A helical minibinder against Cmr5

The starting design is an 84-residue minibinder that rests its second and third helices against Cmr5, a protein associated with the CRISPR type III-B/RAMP module, here from Bacteroidota.

The target sequence, possibly a single domain of the protein, is: MVTEEEKEEISKKVSFDFEKLKGFISENEDFVKKDASAGIFSLGVLVHLVFSMQQANLGSTPFEKKLKGLHIASRDVERIYTEAVEKINQYSYQNTYKDLREFIADKLSTHKKEIEKMSNQEISFNFVCGLELGRKFKS

The starting binder sequence is: MEGLSDEELIEKAESLMEQLRDAIGADDDEFRALIQKLIEVLRAMKDRLSGPGGDPKSPEYKELRKAFMSMLSSYIDLIEKRDQ

Backbone model:
Amino acid sequence: MVTEEEKEEISKKVSFDFEKLKGFISENEDFVKKDASAGIFSLGVLVHLVFSMQQANLGSTPFEKKLKGLHIASRDVERIYTEAVEKINQYSYQNTYKDLREFIADKLSTHKKEIEKMSNQEISFNFVCGLELGRKFKS
Amino acid sequence: MEGLSDEELIEKAESLMEQLRDAIGADDDEFRALIQKLIEVLRAMKDRLSGPGGDPKSPEYKELRKAFMSMLSSYIDLIEKRDQ
């Protein structure tokens, strides 16, 4: 049984402020300089939120364990997005992250050719940055 | 930044971050000048981490990435604190 106090604690852990993310990207072009990079960075933020959601609801992070140690290549980007969205839907958070999800989908689809040309190191770096900084964009 | 070792870049970023913390109440010109210097160092670290020659499994790469992520997190915190 989930109490109202537990629901409020979970809400804080999985909160997200899309305007903070957009502000960071806009102010930090030297780190997230292209729309393709912004898409991959933001995917990292989304995956961080999945980890937070799983930790809060399950007490563990199975998606994190699946991804740990993986060197992310361009061919993995859309798969990771799809899997992250499936997890969000599984726990009924689809409305909470709608703007972020749509932002990512737009960047990944619009810049698919550029992403295919990015090195594995560049993709992994942008993704990991989003993962590590995701906690900074909470409400 | 091309001639500096990874360790020298980390030390430079740490020094600039400390100067920024001490300058959080300074005027905008002084603060922005320090920010610009820090951004140049962080960009150099990022370029090394995202470059084609990096080996993510090497201890040197892991140390540089850890330092970069720590500094970027601190940079975000500092900007938020100054805006308050």

From binder helix 2, Ile39, Leu42 and Lys46 gather around target Phe31, while Arg43 forms a salt bridge with target Asp30. Binder Lys46, Leu49, Ser50 and Phe68 meet a second aromatic ring, target Phe125. Along helix 3, Met69, Leu72 and Ile76 cover target Leu133, and Ser73 and Asp77 make polar contacts with target Lys136. All structures here are models, so every effect on binding is a prediction rather than a measurement. Each new design is made from, and compared with, the best so far, called the current lead.

The first design carries Met69Tyr, and computed binding goes down. Methionine lies against target Cys129, Glu132 and Leu133, whereas the tyrosine variant cannot be placed reliably. A broad, rigid ring probably fits this spot less easily than a flexible chain. The starting design remains the current lead.

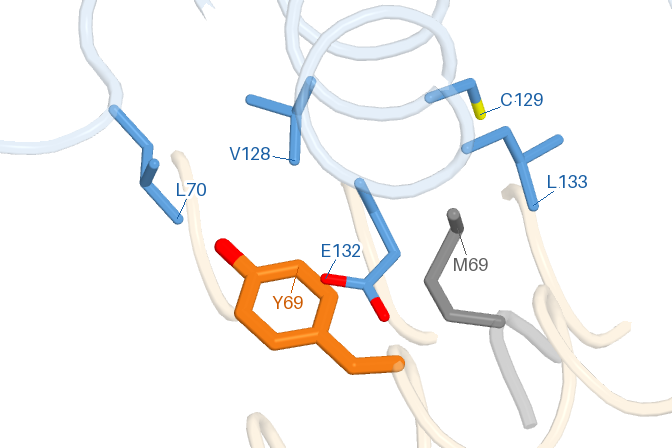
Binder edit Met69Tyr beside target Cys129, Glu132 and Leu133, with the old side chain gray, the new one orange and target residues blue. These views use one predicted model apiece and draw its polar contacts as dashes; the text counts only contacts that most of the models share.

With Ala23Ile, Lys46Asn, Lys57Asp and Phe68Tyr together, computed binding rises sharply. Asn46 keeps lysine's contact with target Phe125 and adds hydrogen bonds to the target's Phe31 backbone and Lys33. Binder Asp47 now pairs with that lysine, plausibly helped by the removal of a nearby positive charge. In the binder loop, Asp57 gains a hydrogen bond to target His71, and the Gly54 backbone gains one to target Gln121. Tyr68 stays against target Phe125 but leaves Phe31, and position 23 makes no lasting contact. No single edit can take the credit, and all four pass into the current lead.

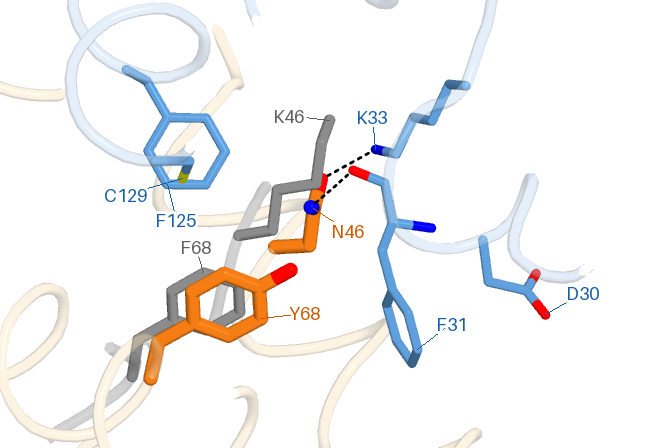
Binder edits Lys46Asn and Phe68Tyr near target Phe31, Lys33 and Phe125.

Combining Asn46Leu, Tyr68Leu and Ser73Asp is expected to hurt badly. No dependable arrangement of the complex emerges, so any explanation rests on the former contacts. Leucine cannot reproduce the side-chain hydrogen bonding of Asn46, and at position 68 it offers target Phe125 no aromatic partner. Aspartate might seem suited to target Lys136, but its own effect cannot be separated. The edits are dropped.

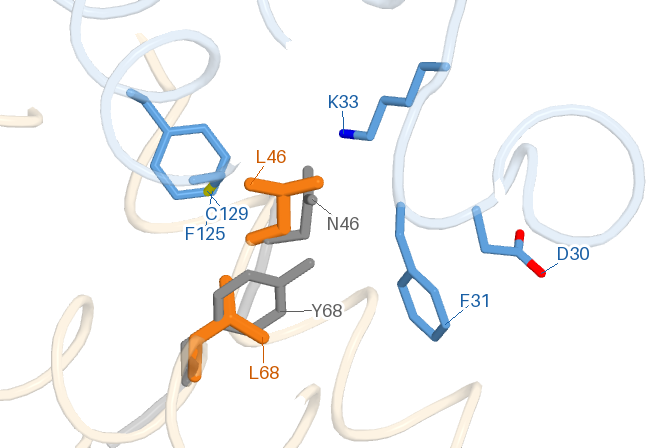
Binder edits Asn46Leu and Tyr68Leu, overlaid on the earlier pose, near target Phe31, Lys33 and Phe125.

Arg65Met, made alone, raises computed binding. The arginine on helix 3 only grazes target Val128, while methionine settles against both Val128 and Phe125. An uncharged, flexible chain appears to suit this hydrophobic patch better than a charged one. Binder Met69 also shifts from target Val128 to Leu133. This design becomes the current lead.

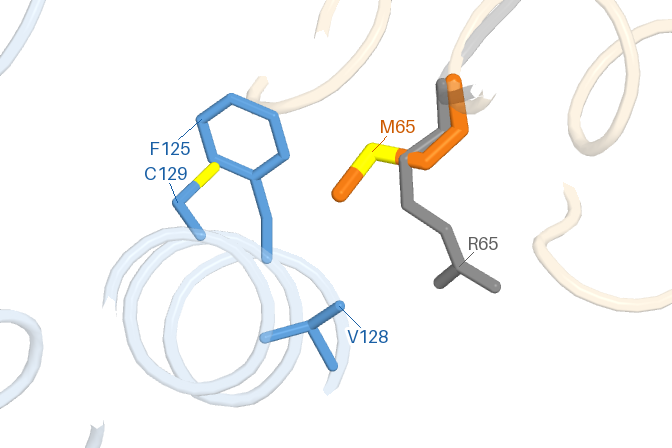
Binder edit Arg65Met with target Phe125, Val128 and Cys129.

The next design joins Gly51Asn, Asp57Glu, Tyr61Phe and Ser73Gly, and computed binding falls steeply. The contacts explain this poorly: Glu57 and Phe61 engage target His71 and Phe125, respectively, more closely, and Asn51 retains a backbone hydrogen bond to target Gln121. Losses include the hydrogen bonds from binder Ser73 to target Lys136 and from binder Asn46 to target Lys33. Removing a glycine from a loop and putting one into a helix may also unsettle the binder's shape. The current lead stands.

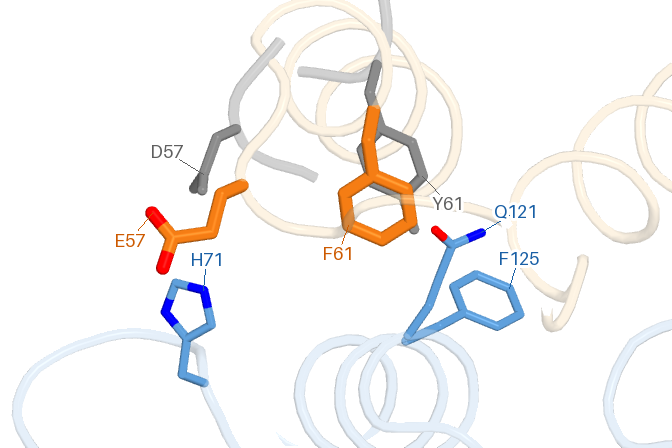
Binder edits Tyr61Phe and Asp57Glu beside target His71, Gln121 and Phe125.

Arg43Lys, Gly54Ala and Met69Ile leave computed binding about where it is. Lys43 still touches target Asp30 but loses the salt bridge, and Ala54 trades a backbone hydrogen bond to target Gln121 for simple packing. Ile69 keeps target Cys129 and Leu133 and adds Glu132. Gains and losses may cancel, and the design is not adopted.

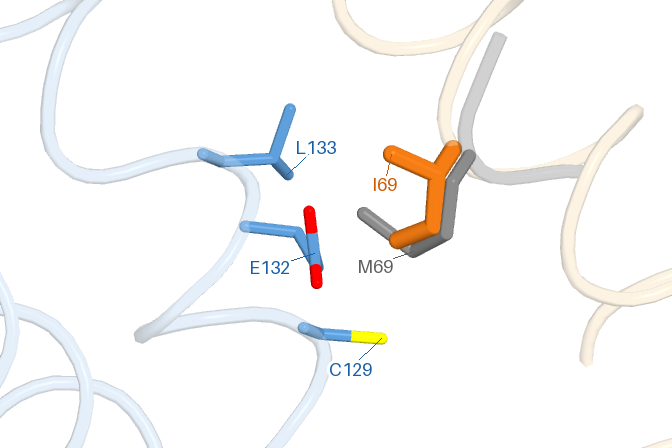
Binder edit Met69Ile with target Cys129, Glu132 and Leu133.

On its own, Ser73Ala is expected neither to help nor to hurt. The hydrogen bond to target Lys136 disappears, and alanine only brushes that residue, Leu133 and Arg135. The bond therefore seems dispensable, at least when a small, helix-favoring residue takes over. The current lead keeps serine.

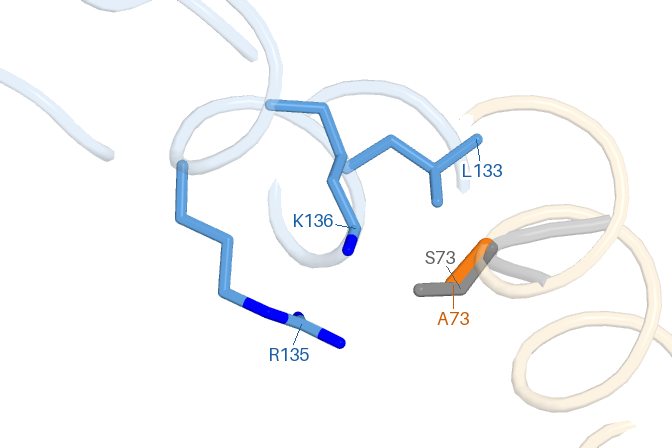
Binder edit Ser73Ala near target Leu133, Arg135 and Lys136.

When Arg43Tyr, Gly53Val and Met69Gln are combined, computed binding drops far below the current lead, and the binder's placement becomes uncertain. Tyrosine cannot form arginine's salt bridge with target Asp30, and glutamine brings a polar amide to target Cys129 and Leu133. Valine may also restrict the loop beside target Gln121. Any of these could contribute, and none is kept.

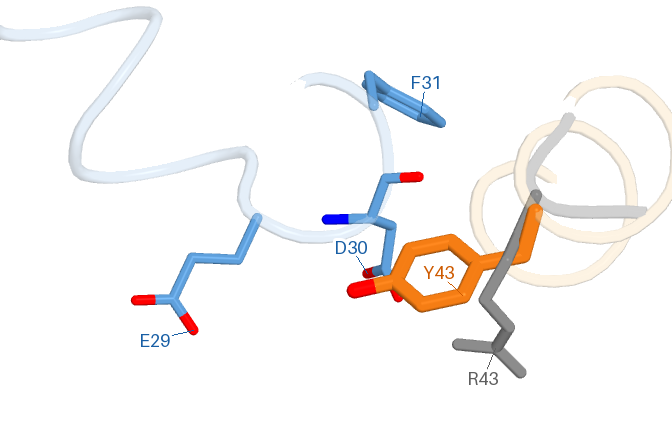
Binder edit Arg43Tyr, superimposed on the earlier pose, with target Glu29, Asp30 and Phe31.

Asp47Asn makes no appreciable difference to computed binding. The salt bridge to target Lys33 goes, as do the hydrogen bonds from binder Asn46 to that lysine and from binder Tyr75 to target Asn28. These polar links apparently add little, perhaps because water competes for them. Asp47 stays.

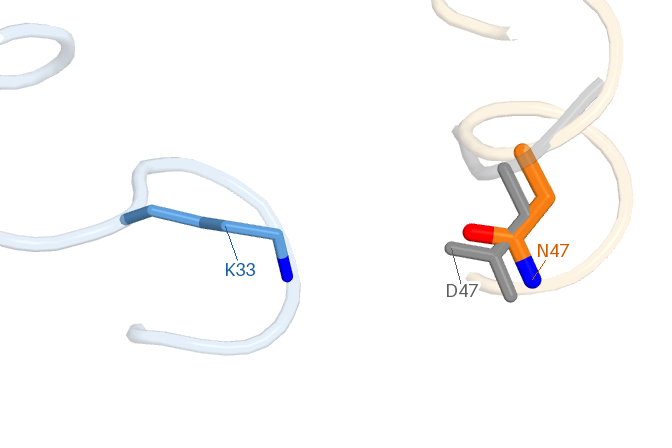
Binder edit Asp47Asn beside target Lys33.

A design bearing Met65Ala, Leu72Tyr and Tyr75Arg suffers a large fall in computed binding and is set aside. Its modelled position is unreliable, but the earlier contacts suggest reasons. Alanine is too short to replace methionine against target Phe125 and Val128. Tyrosine may crowd the space Leu72 occupies among target Phe24, Phe31 and Leu133, and Arg75 puts a charge where a ring meets target Phe31 and Asn28.

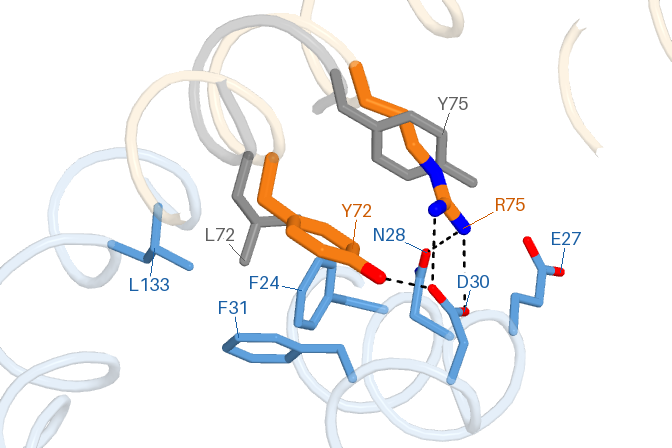
Binder edits Leu72Tyr and Tyr75Arg among target Phe24, Asn28, Phe31 and Leu133.

Asp47Val, Met65His and Ser73Ala are together expected to hurt greatly, and they yield no trustworthy complex. Since Ser73Ala alone and the loss of the Asp47 charge are each tolerated, suspicion falls on the polar histidine facing target Phe125 and Val128. Valine is a poor helix former, however, and could do harm of its own at position 47. The current lead is unchanged.

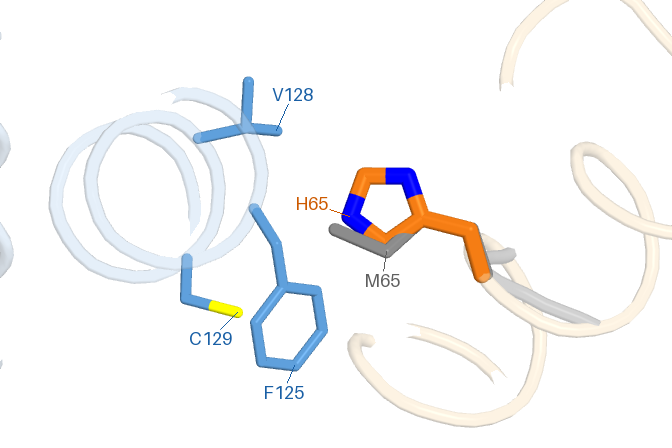
Binder edit Met65His, placed on the earlier pose, near target Phe125 and Val128.

Arg43Ser, Asp47Ala, Leu49Asp and Ile76Met send computed binding sharply down, leaving the binding mode unresolved. The first two remove the charges that pair with target Asp30 and Lys33. Asp49 substitutes a carboxylate for a hydrophobic contact with target Phe125, which is likely to be costly, and Met76 reshapes the surface facing target Phe24 and Leu133. All four are discarded.

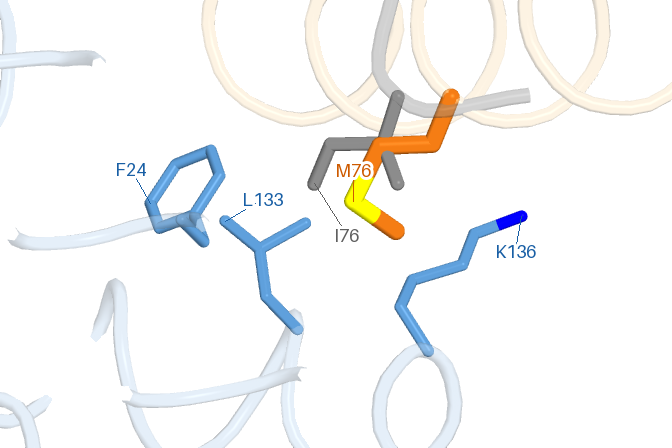
Binder edit Ile76Met, overlaid on the earlier pose, with target Phe24, Leu133 and Lys136.

With Met69Ile, Leu72Met and Asp83Lys, computed binding goes up. Ile69 again adds target Glu132 to its contacts, and Met72 keeps leucine's partners, target Phe24, Phe31 and Leu133. Where Asp83 has no stable partner, Lys83 forms a salt bridge with target Glu27. Charge pairing and adjusted packing are both plausible causes, though neither is isolated. All three edits enter the current lead.

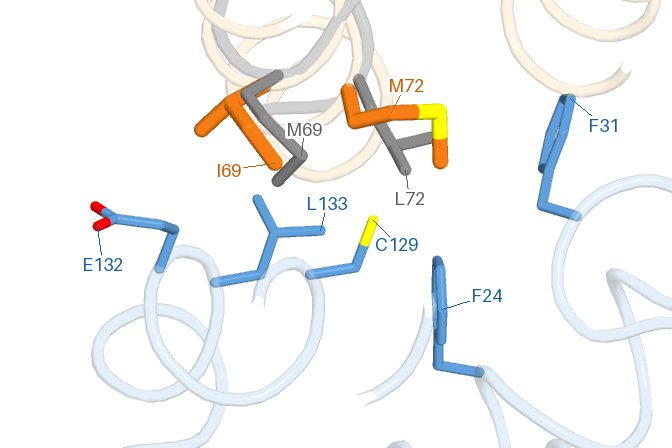
Binder edits Leu72Met and Met69Ile with target Phe24, Phe31, Glu132 and Leu133.

After Gly51Glu, computed binding is essentially level. This loop position loses its backbone hydrogen bond to target Gln121, but binder Tyr61 gains a hydrogen bond there, and binder Pro52 and Pro56 reach target Ser119 and His71. The loop seems able to compensate by rearranging. Glycine is retained.

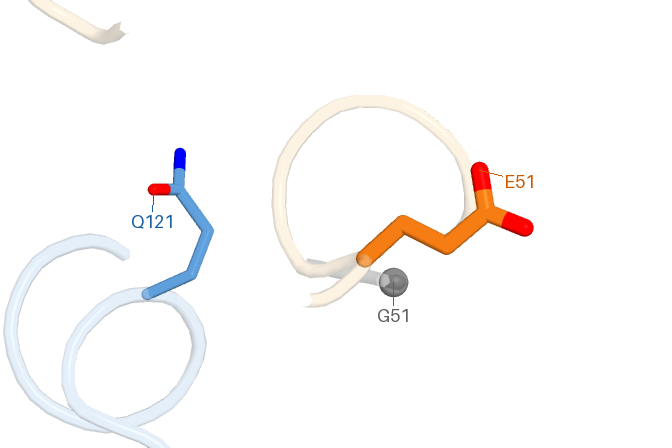
Binder edit Gly51Glu beside target Gln121.

The set Gln19Arg, Gly54Val and Tyr68Phe is expected to hurt. Position 19 has no regular target contact, and Phe68 meets target Phe125 and Cys129 just as tyrosine does. The clearer change is in the loop, where binder positions 51 and 54 lose their backbone hydrogen bonds to target Gln121, perhaps because valine restricts the turn. Binder Asn46 also releases target Lys33. These edits go no further.

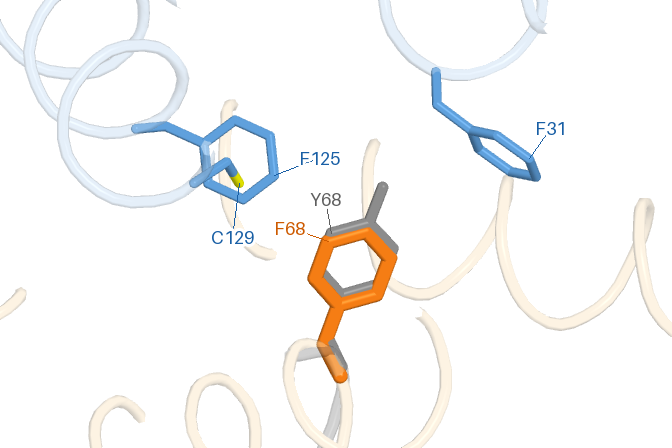
Binder edit Tyr68Phe near target Phe31, Phe125 and Cys129.

The single edit Leu42Phe lowers computed binding by a wide margin. Both side chains rest against target Phe31, and little else changes, so the contacts do not account for the loss. The larger ring may crowd the interface or the binder's own helices. Leucine remains.

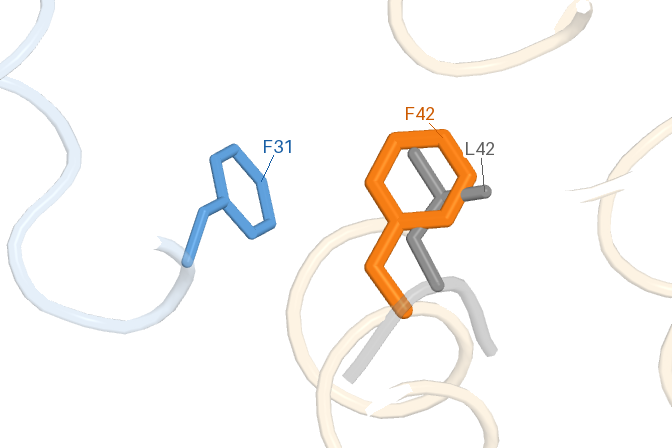
Binder edit Leu42Phe against target Phe31.

For Asn46Arg, Lys62Gln, Tyr68Phe and Ser73Ala, computed binding goes down. Arg46 bonds to the backbone of target Asp30 in place of asparagine's links to target Phe31 and Lys33, while binder Ile39 and Arg43 stop packing against that aspartate. The long arginine may be displacing its neighbors. Phe68 preserves tyrosine's contacts, Ala73 touches target Lys136 without a hydrogen bond, and position 62 stays out of steady contact. The current lead holds.

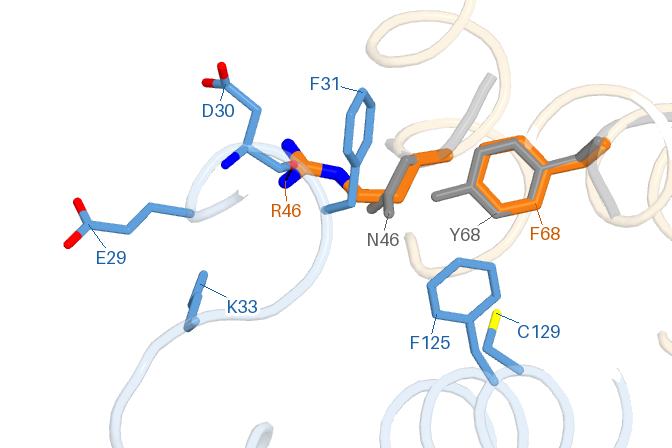
Binder edits Asn46Arg and Tyr68Phe with target Asp30, Phe31, Lys33 and Phe125.

Tyr61Val, Tyr68Trp and Glu80Gln reduce computed binding and are not kept. Trp68 extends to target Phe31 as well as Phe125 and Cys129, and Val61 lies against target Gln121. However, binder Ile39 loses target Asp30 and Phe31, and Gln80 gives up glutamate's contact with target Lys20. The bulkier ring may gain its contact at the expense of helix 2, although the other edits could also matter.

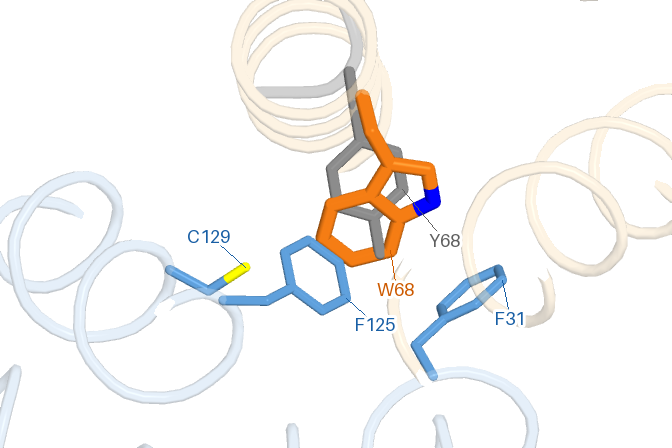
Binder edit Tyr68Trp among target Phe31, Phe125 and Cys129.

The best design overall carries Ala23Ile, Lys46Asn, Lys57Asp, Arg65Met, Phe68Tyr, Met69Ile, Leu72Met and Asp83Lys. Its computed binding is far above that of the start, and its interface is predicted with confidence.

Its sequence is: MEGLSDEELIEKAESLMEQLRDIIGADDDEFRALIQKLIEVLRAMNDRLSGPGGDPDSPEYKELMKAYISMMSSYIDLIEKRKQ

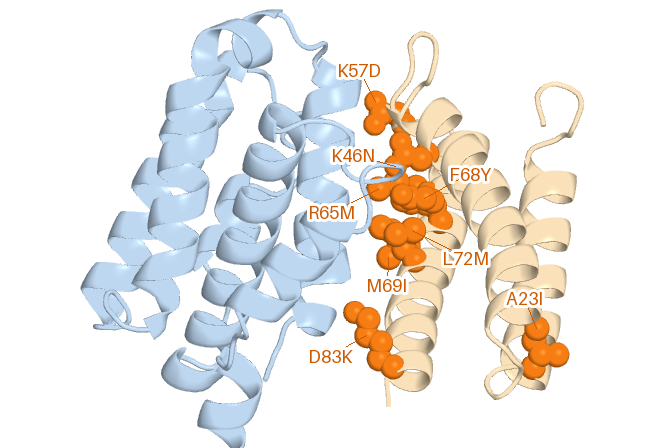
The whole final complex, with the target pale blue, the binder pale orange and side chains that differ from the start as orange spheres.

The predictions favor a binder that covers the target's hydrophobic surface, formed by Phe24, Phe31, Phe125, Val128, Cys129 and Leu133, with nonpolar side chains of moderate size. Binder Leu42, Leu49, Met65, Ile69, Met72 and Ile76 supply this, flanked by the rings of Tyr68 and Tyr75. The most direct evidence supports methionine over arginine at position 65 and warns against aromatic bulk at 42 and 69. Combined edits suggest, less firmly, avoiding polar residues at 49, 65 and 69, a very short side chain at 65, and added bulk at 68 or 72.

Around that core, the predictions favor designs with a short, neutral hydrogen-bonding residue at binder position 46, positive charges at 43 and 83 facing target Asp30 and Glu27, and a glycine-rich loop whose backbone reaches target Gln121, although these preferences all come from grouped edits. Binder positions 47, 51 and 73 each give up a polar contact with little predicted cost, so a well-fitted hydrophobic core appears to deserve priority over these peripheral bonds.